User: What surface does this antibody Fv cover on its target, the small ribosomal subunit protein bS6 from Bacillota?

Target: MNKYELALVVSAKIEDDARTATVEKAKEYITRAGGTVTEVEDWGKKKLAYEVQKMSEAYYYFIQFDAEPTVPAEVEQDVRIMDNVLRFLVVRKDEK

Starting design: VH: QVQLVQSGAEVKKPGSSVKVSCKASGYTFTFYNINWVRQAPGQGLEYLGIISPLFDVTNYNEKFKGRVTITADKSTSTAYMELSSLRSEDTAVYYCARDVYEDGGSRSSLAVWGQGTMVTVSS VL: DVVMTQSPLSLPVTLGQPASISCRSSQSLVSLNDINLLYWFQQRPGQSPRRLIYQASNRDSGVPDRFSGSGSGTDFTLKISRVEAEDVGVYYCMQLLQVVRTFGQGTKLEIK

Here is the predicted structure of the unmutated complex.
Amino acid sequence: MNKYELALVVSAKIEDDARTATVEKAKEYITRAGGTVTEVEDWGKKKLAYEVQKMSEAYYYFIQFDAEPTVPAEVEQDVRIMDNVLRFLVVRKDEK
Amino acid sequence: QVQLVQSGAEVKKPGSSVKVSCKASGYTFTFYNINWVRQAPGQGLEYLGIISPLFDVTNYNEKFKGRVTITADKSTSTAYMELSSLRSEDTAVYYCARDVYEDGGSRSSLAVWGQGTMVTVSS
Amino acid sequence: DVVMTQSPLSLPVTLGQPASISCRSSQSLVSLNDINLLYWFQQRPGQSPRRLIYQASNRDSGVPDRFSGSGSGTDFTLKISRVEAEDVGVYYCMQLLQVVRTFGQGTKLEIK
């Protein structure tokens, strides 16, 4: 069991409900792959350092989860094809 | 060992700016958020804001939005807090503090503190 | 914003007697897995703050077992079963429900 963080950068051009559904779907991908979501941090709308798909702003979410080392790759496969996700990254966050 | 070492005390005039540094060591700098907190003499703790060094994204207390800027330099493992348009009310000790992740995976805040940096604003 | 309210603000205590500090939040601090995002800090005179309790009830490493935290939702308590001279200082609660943290006003513990 390792501690991971999914950073999720979500389009600012969708409605609040669609944005919420996007975050919930990402959590579902984690649990479906055998991980356990422990926290969702909503950092709000931020200016992007670089434009992504001609967008200058996006919503940042940090989803904390516990999982076996094989889970991050499965999560990345699912998240990569999500329509409203401009960027994502999975980072190991263990203190060890 | 995990350490946060801050820059030295500063004396500033009203209207100027101050930039306090917070050098991190003993851990992977980009793995953990850095918080900034201040304490005016004889007063309580007041939260300023937070940075994720990996993504270079910040959140600020609305009270200070527009005057506070928090940055991070990954190459030197150093976080910075800059406060502009200083007033006498900004006289305080400024702290940086690091988050950790606890059992059960929840984020947990302000586990490791810097030694503090006294900023005095006087004419 | 989540508002954190402590009571009392000043707490004179006789050595060896118990002390109790209350912290109330304007919103429930319960998060996933029934975790209360409430933290307690101690600041001894002239020192940086030190975390005592994380997630309402868990003592940090090196914190004496005379310190205990309890509560859930909006009401939380820090207890010291037997106050010692080294416990003098100011105690703060803090919420982590929102990314921008907020502190209580602080409770100054003094030996009378």

Advisor: It covers mostly beta strands, where a hydrophobic patch of Trp43, Tyr60, Phe62 and Leu89 is bordered by charged and polar residues. All structures and effects here come from computation, not experiment. The prefixes H: and L: mark the binder's heavy and light chains, and unprefixed residues are the target's. Numbering is sequential along each chain.

User: What happens with H:arginine 107 to aspartate and L:valine 99 to glutamate?

Advisor: The pair is predicted to be harmful. H:Arg107 in CDR-H3 forms salt bridges with Glu39 and Glu41, while L:Val99 in CDR-L3 rests against Trp43. The variant cannot be placed reliably, but acids plausibly suit neither neighborhood. The start remains the working design.

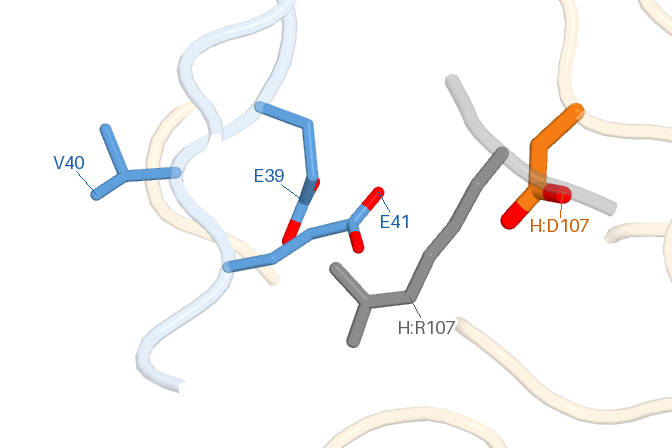
H:arginine 107 to aspartate, overlaid on the earlier pose, with the old side chain gray, the new one orange, and target residues Glu39, Val40 and Glu41 blue. These views use one predicted model apiece and draw its polar contacts as dashes; only those that persist from model to model count as bonds in the text.

User: And H:isoleucine 51 to threonine?

Advisor: This variant is predicted to bind more weakly and is dropped. H:Ile51 in CDR-H2 only grazes Trp43, and the new pose is uncertain, so contacts do not explain the loss. Isoleucine may support the loop from within.

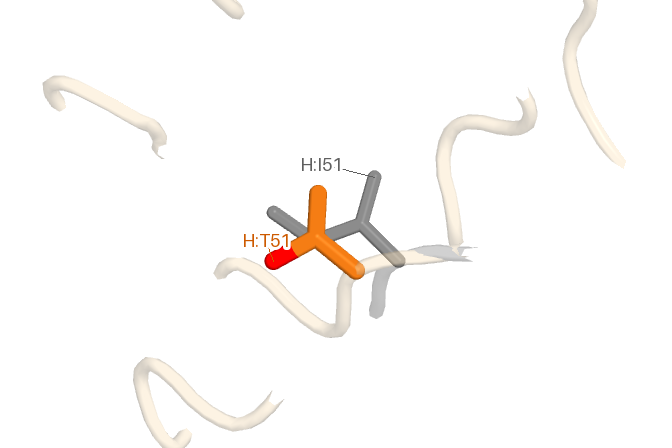
H:isoleucine 51 to threonine, with no target residue close enough to show.

User: What about H:glycine 104 to arginine with H:arginine 107 to tyrosine?

Advisor: Predicted binding is far weaker, so neither stays. In CDR-H3, H:Gly104 brushes Lys3, Thr38 and Asp66. Arginine adds bulk there, while tyrosine cannot reproduce the salt bridges of H:Arg107. With both changed and no dependable pose, the cause remains open.

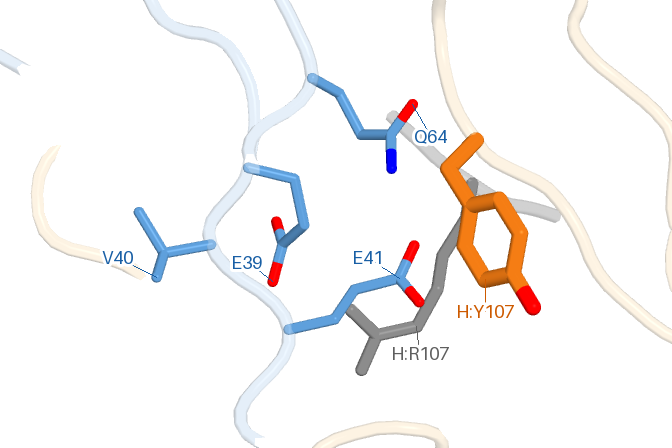
H:arginine 107 to tyrosine, overlaid on the earlier pose, beside Glu39, Glu41 and Gln64.

User: How does H:serine 52 to asparagine fare?

Advisor: It is predicted to bind much more tightly and becomes the working design. H:Ser52 in CDR-H2 touches Trp43, whereas asparagine contacts both Trp43 and Phe62. The somewhat longer side chain probably fills the space beside these rings better.

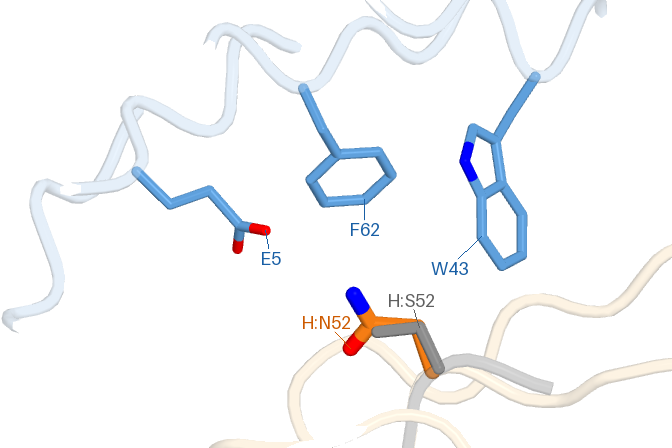
H:serine 52 to asparagine, with Glu5, Trp43 and Phe62.

User: What follows from H:phenylalanine 55 to serine, H:aspartate 103 to tyrosine and H:serine 106 to histidine?

Advisor: The set is predicted to be very harmful and is discarded. H:Phe55 in CDR-H2 covers Ala7, Tyr60, Phe62 and Leu89, while the two CDR-H3 residues only skim the target. Losing the ring is a likely cause, but it is not tested alone, and the variant has no reliable pose.

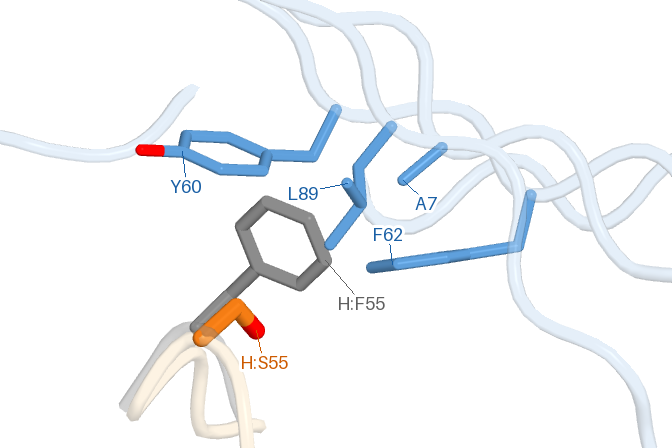
H:phenylalanine 55 to serine, overlaid on the earlier pose, with Ala7, Tyr60, Phe62 and Leu89.

User: And H:aspartate 103 to glycine?

Advisor: Weaker binding is predicted, so aspartate stays. Both residues make only glancing contact with Lys3, which leaves the difference unexplained. Glycine may make CDR-H3 too flexible.

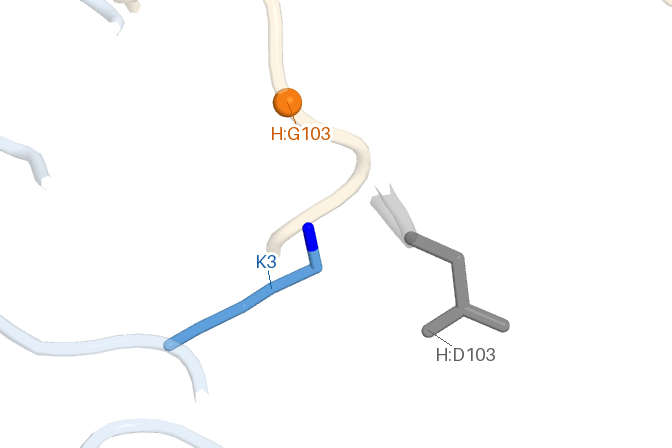
H:aspartate 103 to glycine near Lys3, with the old binder overlaid on the new pose.

User: What about H:aspartate 103 to proline with H:arginine 107 to threonine?

Advisor: Together they are predicted to be helpful, and both enter the working design. H:Pro103 still only brushes Lys3, and H:Thr107 replaces a salt bridge to Glu41 with a hydrogen bond. Elsewhere, H:Val57 gains contact with Lys46, and L:Asn33 hydrogen-bonds to the Val37 backbone. Proline may stiffen the loop usefully, though this round cannot divide the credit.

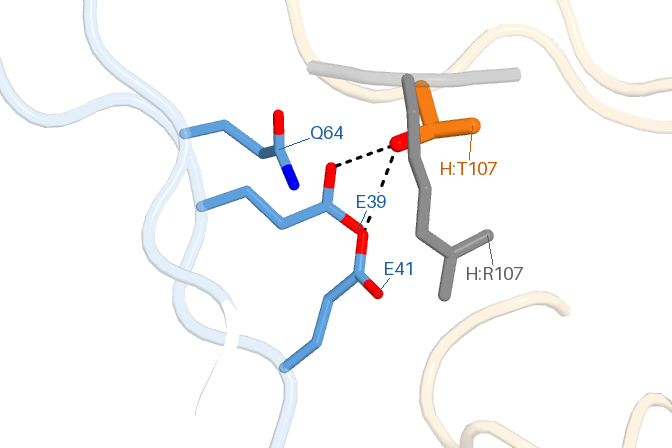
H:arginine 107 to threonine, with Glu39, Glu41 and Gln64.

User: How about H:isoleucine 51 to tryptophan, H:glycine 105 to asparagine and H:serine 106 to aspartate?

Advisor: This variant is predicted to bind far more weakly and is set aside. Beforehand, H:Ile51 grazes Trp43, the H:Gly105 backbone hydrogen-bonds to Lys3, and H:Ser106 lies against Glu39. No trustworthy pose emerges, but aspartate could repel Glu39, and the other replacements could crowd their loops.

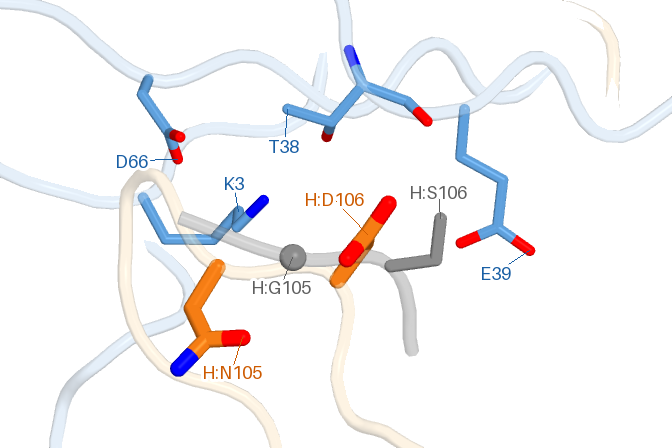
H:serine 106 to aspartate and H:glycine 105 to asparagine, overlaid on the earlier pose, with Lys3, Thr38, Glu39 and Asp66.

User: And H:tyrosine 27 to methionine, H:leucine 54 to tryptophan and L:valine 99 to phenylalanine?

Advisor: They are predicted to be very harmful together, and none is kept. H:27 in CDR-H1 has no stable target contact either way. H:Trp54 in CDR-H2 retains leucine's contact with Leu89, but L:Phe99 loses Trp43. H:Val57 also leaves Phe62, and hydrogen bonds to the Lys93 and Trp43 backbones disappear, suggesting that the larger rings unsettle the fit.

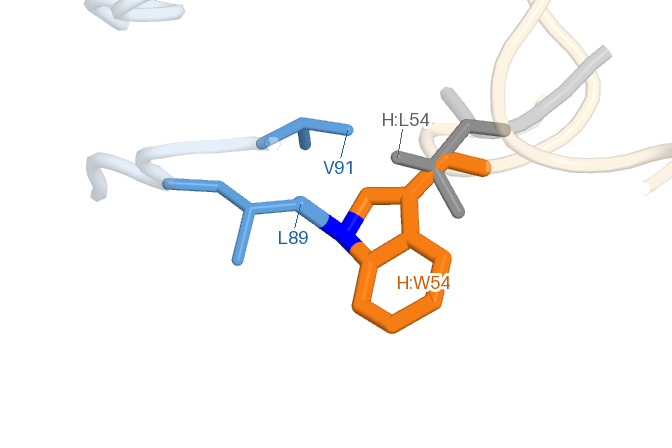
H:leucine 54 to tryptophan, with Leu89 and Val91.

User: What do H:tyrosine 101 to tryptophan and H:glycine 104 to lysine do?

Advisor: The variant is predicted to bind more weakly, leaving the working design unchanged. In CDR-H3, tryptophan keeps tyrosine's contacts with Lys3, Gln64 and Lys93. H:Lys104 loses glycine's light touch on Lys3 and Asp66, while the H:Glu102 backbone gains a hydrogen bond to Lys3. These shifts offer no clear explanation.

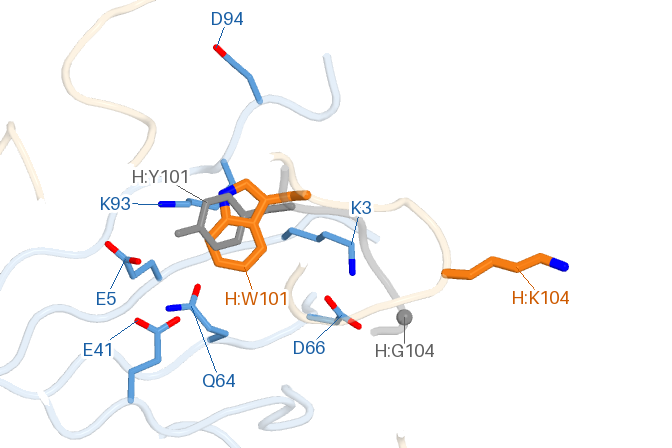
H:tyrosine 101 to tryptophan and H:glycine 104 to lysine, with Lys3, Gln64, Asp66 and Lys93.

User: What about H:phenylalanine 31 to serine, H:isoleucine 50 to proline and L:serine 31 to glycine?

Advisor: Tighter binding is predicted, and all three carry forward. H:Ser31 in CDR-H1 gives up Val91 but keeps its backbone hydrogen bond to Lys93. H:Pro50 in CDR-H2 stays against Trp43, and L:31 in CDR-L1 has no lasting contact before or after. H:Pro103 now reaches Met1, while H:Asn59 trades its hydrogen bond to the Trp43 backbone for packing. The benefit may come from a subtle reseating of the loops.

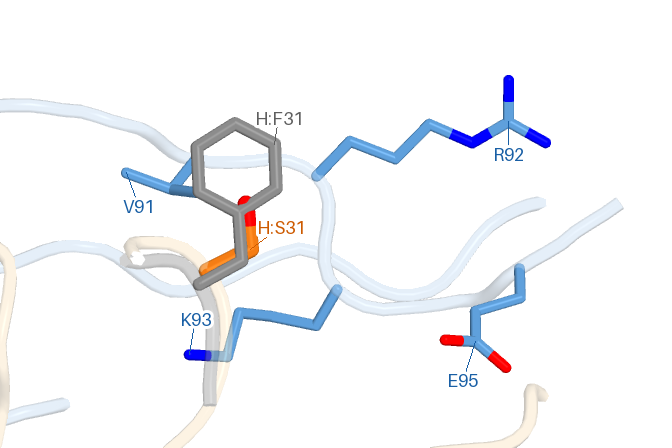
H:phenylalanine 31 to serine, with Val91, Arg92, Lys93 and Glu95.

User: And H:tyrosine 101 to glutamate?

Advisor: That mutation is predicted to be very harmful, so tyrosine remains. Its ring lies against Gln64 and Lys93, whereas glutamate contacts Lys3 instead. A broad ring probably suits those long side chains better, and a new contact between L:Leu32 and Val37 does not compensate.

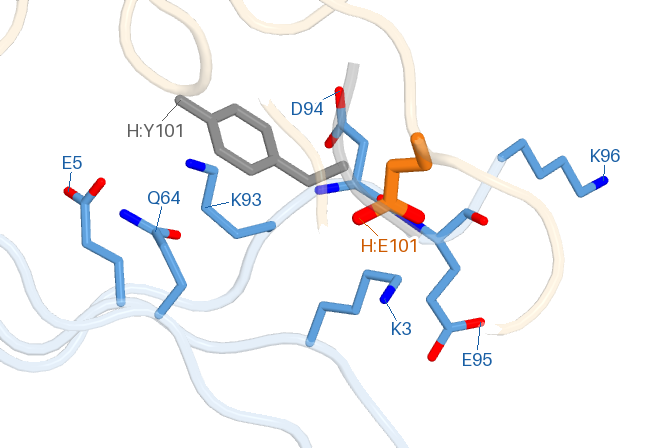
H:tyrosine 101 to glutamate, with Lys3, Glu5, Gln64 and Lys93.

User: How do H:tyrosine 32 to serine and H:glycine 104 to arginine fare?

Advisor: They are predicted to be harmless, with binding about unchanged, and are not adopted. H:Tyr32 in CDR-H1 contacts Lys93 and Glu95 and hydrogen-bonds to the Lys93 backbone, while serine scarcely reaches Lys93. H:Arg104 keeps glycine's backbone hydrogen bond to Asp66 and adds contact with Met1, so loss and gain may cancel.

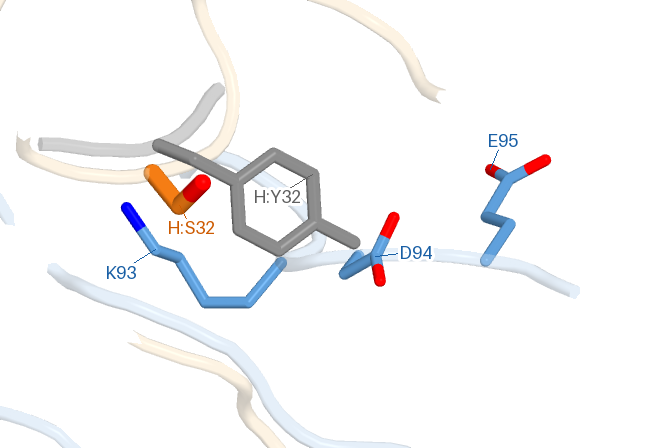
H:tyrosine 32 to serine, with Lys93, Asp94 and Glu95.

User: What about H:tyrosine 27 to leucine with L:leucine 32 to asparagine?

Advisor: The pair is predicted to be harmful and is left out. H:27 merely shifts a faint contact from Glu95 to Lys96. In CDR-L1, L:Leu32 sits against Thr38 and Glu39, whereas asparagine meets Val37 and hydrogen-bonds to the target's Lys27. H:Asn59 also regains its bond to the Trp43 backbone, so added hydrogen bonds need not mean tighter predicted binding.

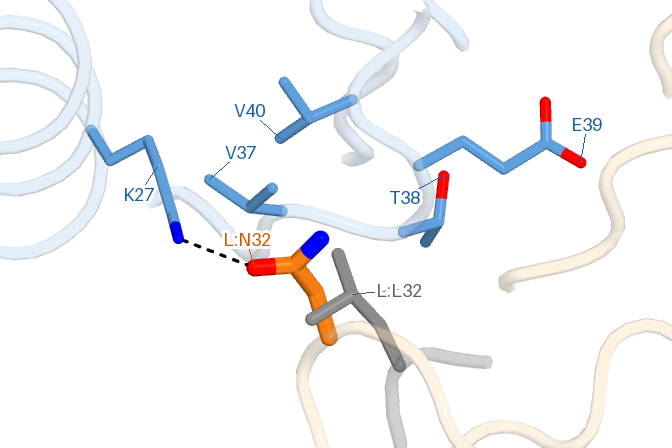
L:leucine 32 to asparagine, with Lys27, Val37, Thr38 and Glu39.

User: And H:proline 50 to isoleucine?

Advisor: This reversal is predicted to be harmless but no gain, so proline stays. Both residues contact Trp43, and with isoleucine, H:Tyr32 and H:Asn59 gain hydrogen bonds to the backbones of Glu95 and Trp43 respectively. Proline therefore seems unnecessary for the improvement it arrived with.

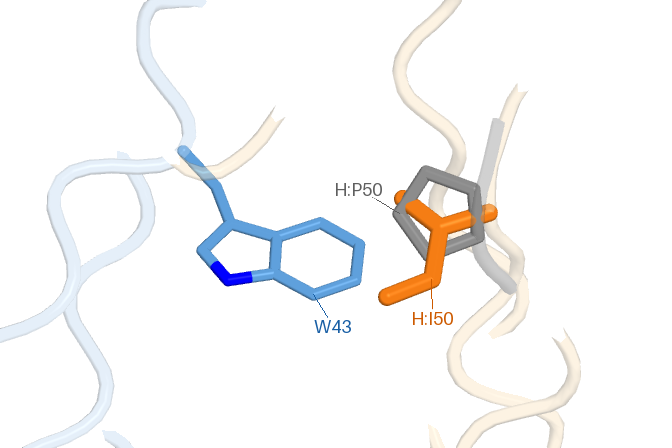
H:proline 50 to isoleucine, beside Trp43.

User: What does H:proline 103 to glycine do?

Advisor: The variant is predicted to bind more weakly, and proline is retained. By now H:Pro103 nestles against Met1, Asn2, Lys3 and Asp94. Glycine holds none of these, and neighboring H:Gly104 loses its bond to Asp66. Proline probably supplies both contact surface and loop shape.

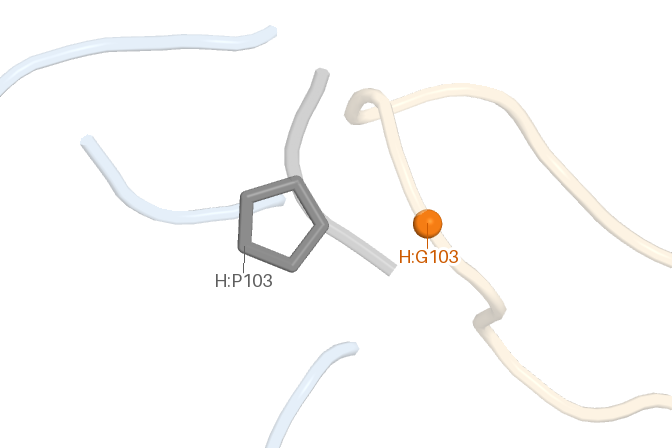
H:proline 103 to glycine, with the old binder overlaid on the new pose and no target residue close enough to show.

User: And L:valine 99 to lysine?

Advisor: It is predicted to be harmful and is not kept. Valine rests on Trp43, while lysine finds no stable partner. A compact hydrophobic residue seems to fit best, consistent with the mixed rounds that put glutamate or phenylalanine here.

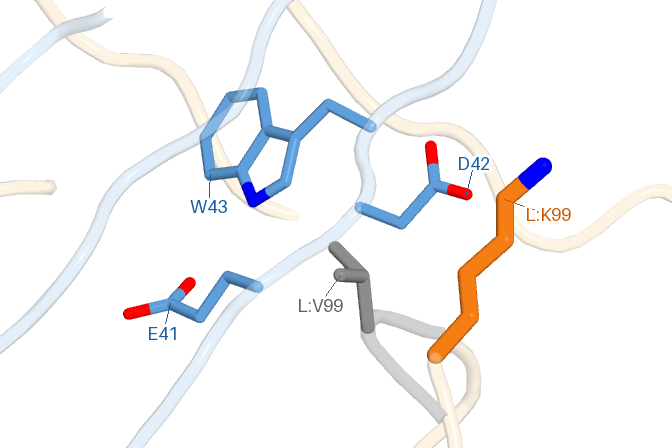
L:valine 99 to lysine, with Glu41, Asp42 and Trp43.

User: What about H:phenylalanine 55 to isoleucine, H:proline 103 to aspartate and H:threonine 107 to arginine?

Advisor: Far weaker binding is predicted, so the working design stands. H:Ile55 keeps Tyr60 and Phe62 but loses Ala7, Arg87 and Leu89. H:Asp103 gives up proline's packing and brings its negative charge near Glu95. Among other shifts, H:Val57 leaves Phe62 and H:Tyr101 leaves Gln64. H:Arg107 replaces threonine's faint contacts with salt bridges to Glu39 and Glu41, apparently too little to offset the losses.

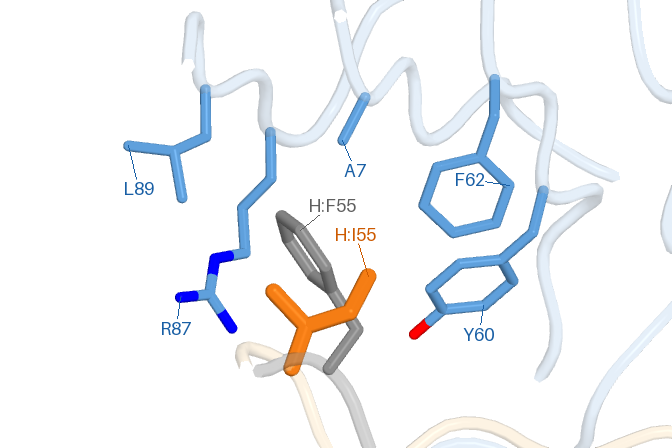
H:phenylalanine 55 to isoleucine, with Ala7, Tyr60, Phe62, Arg87 and Leu89.

User: Which design comes out best, and what does this target want?

Advisor: The best carries H:Ser31, H:Pro50, H:Asn52, H:Pro103, H:Thr107 and L:Gly31, and is predicted to bind much more tightly than the start.

Final design: VH: QVQLVQSGAEVKKPGSSVKVSCKASGYTFTSYNINWVRQAPGQGLEYLGPINPLFDVTNYNEKFKGRVTITADKSTSTAYMELSSLRSEDTAVYYCARDVYEPGGSTSSLAVWGQGTMVTVSS VL: DVVMTQSPLSLPVTLGQPASISCRSSQSLVGLNDINLLYWFQQRPGQSPRRLIYQASNRDSGVPDRFSGSGSGTDFTLKISRVEAEDVGVYYCMQLLQVVRTFGQGTKLEIK

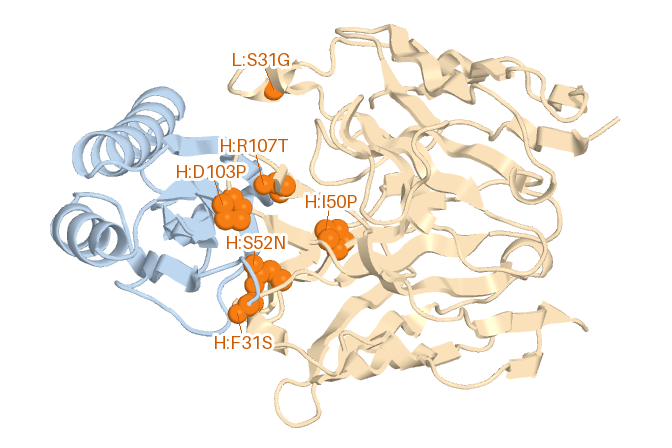
The final complex, with the target pale blue, the binder pale orange and side chains that differ from the start as orange spheres.

The predictions favor close coverage of the hydrophobic patch, with asparagine at H:52 against Trp43 and Phe62, and compact valine at L:99 against Trp43. Proline and isoleucine serve about equally at H:50. Phenylalanine at H:55 and leucines at H:54 and L:32 also appear preferred, though that evidence comes only from combined mutations.

On the polar border, they favor a tyrosine ring at H:101 against Gln64 and Lys93, and proline at H:103 against the target's N-terminus, followed by glycines whose backbones bond to Asp66. Salt bridges from H:107 appear dispensable.

The predictions argue against glutamate at H:101, lysine at L:99, glycine at H:103 and threonine at H:51, and, less directly, against shrinking H:Phe55 or putting large rings at H:54 and L:99.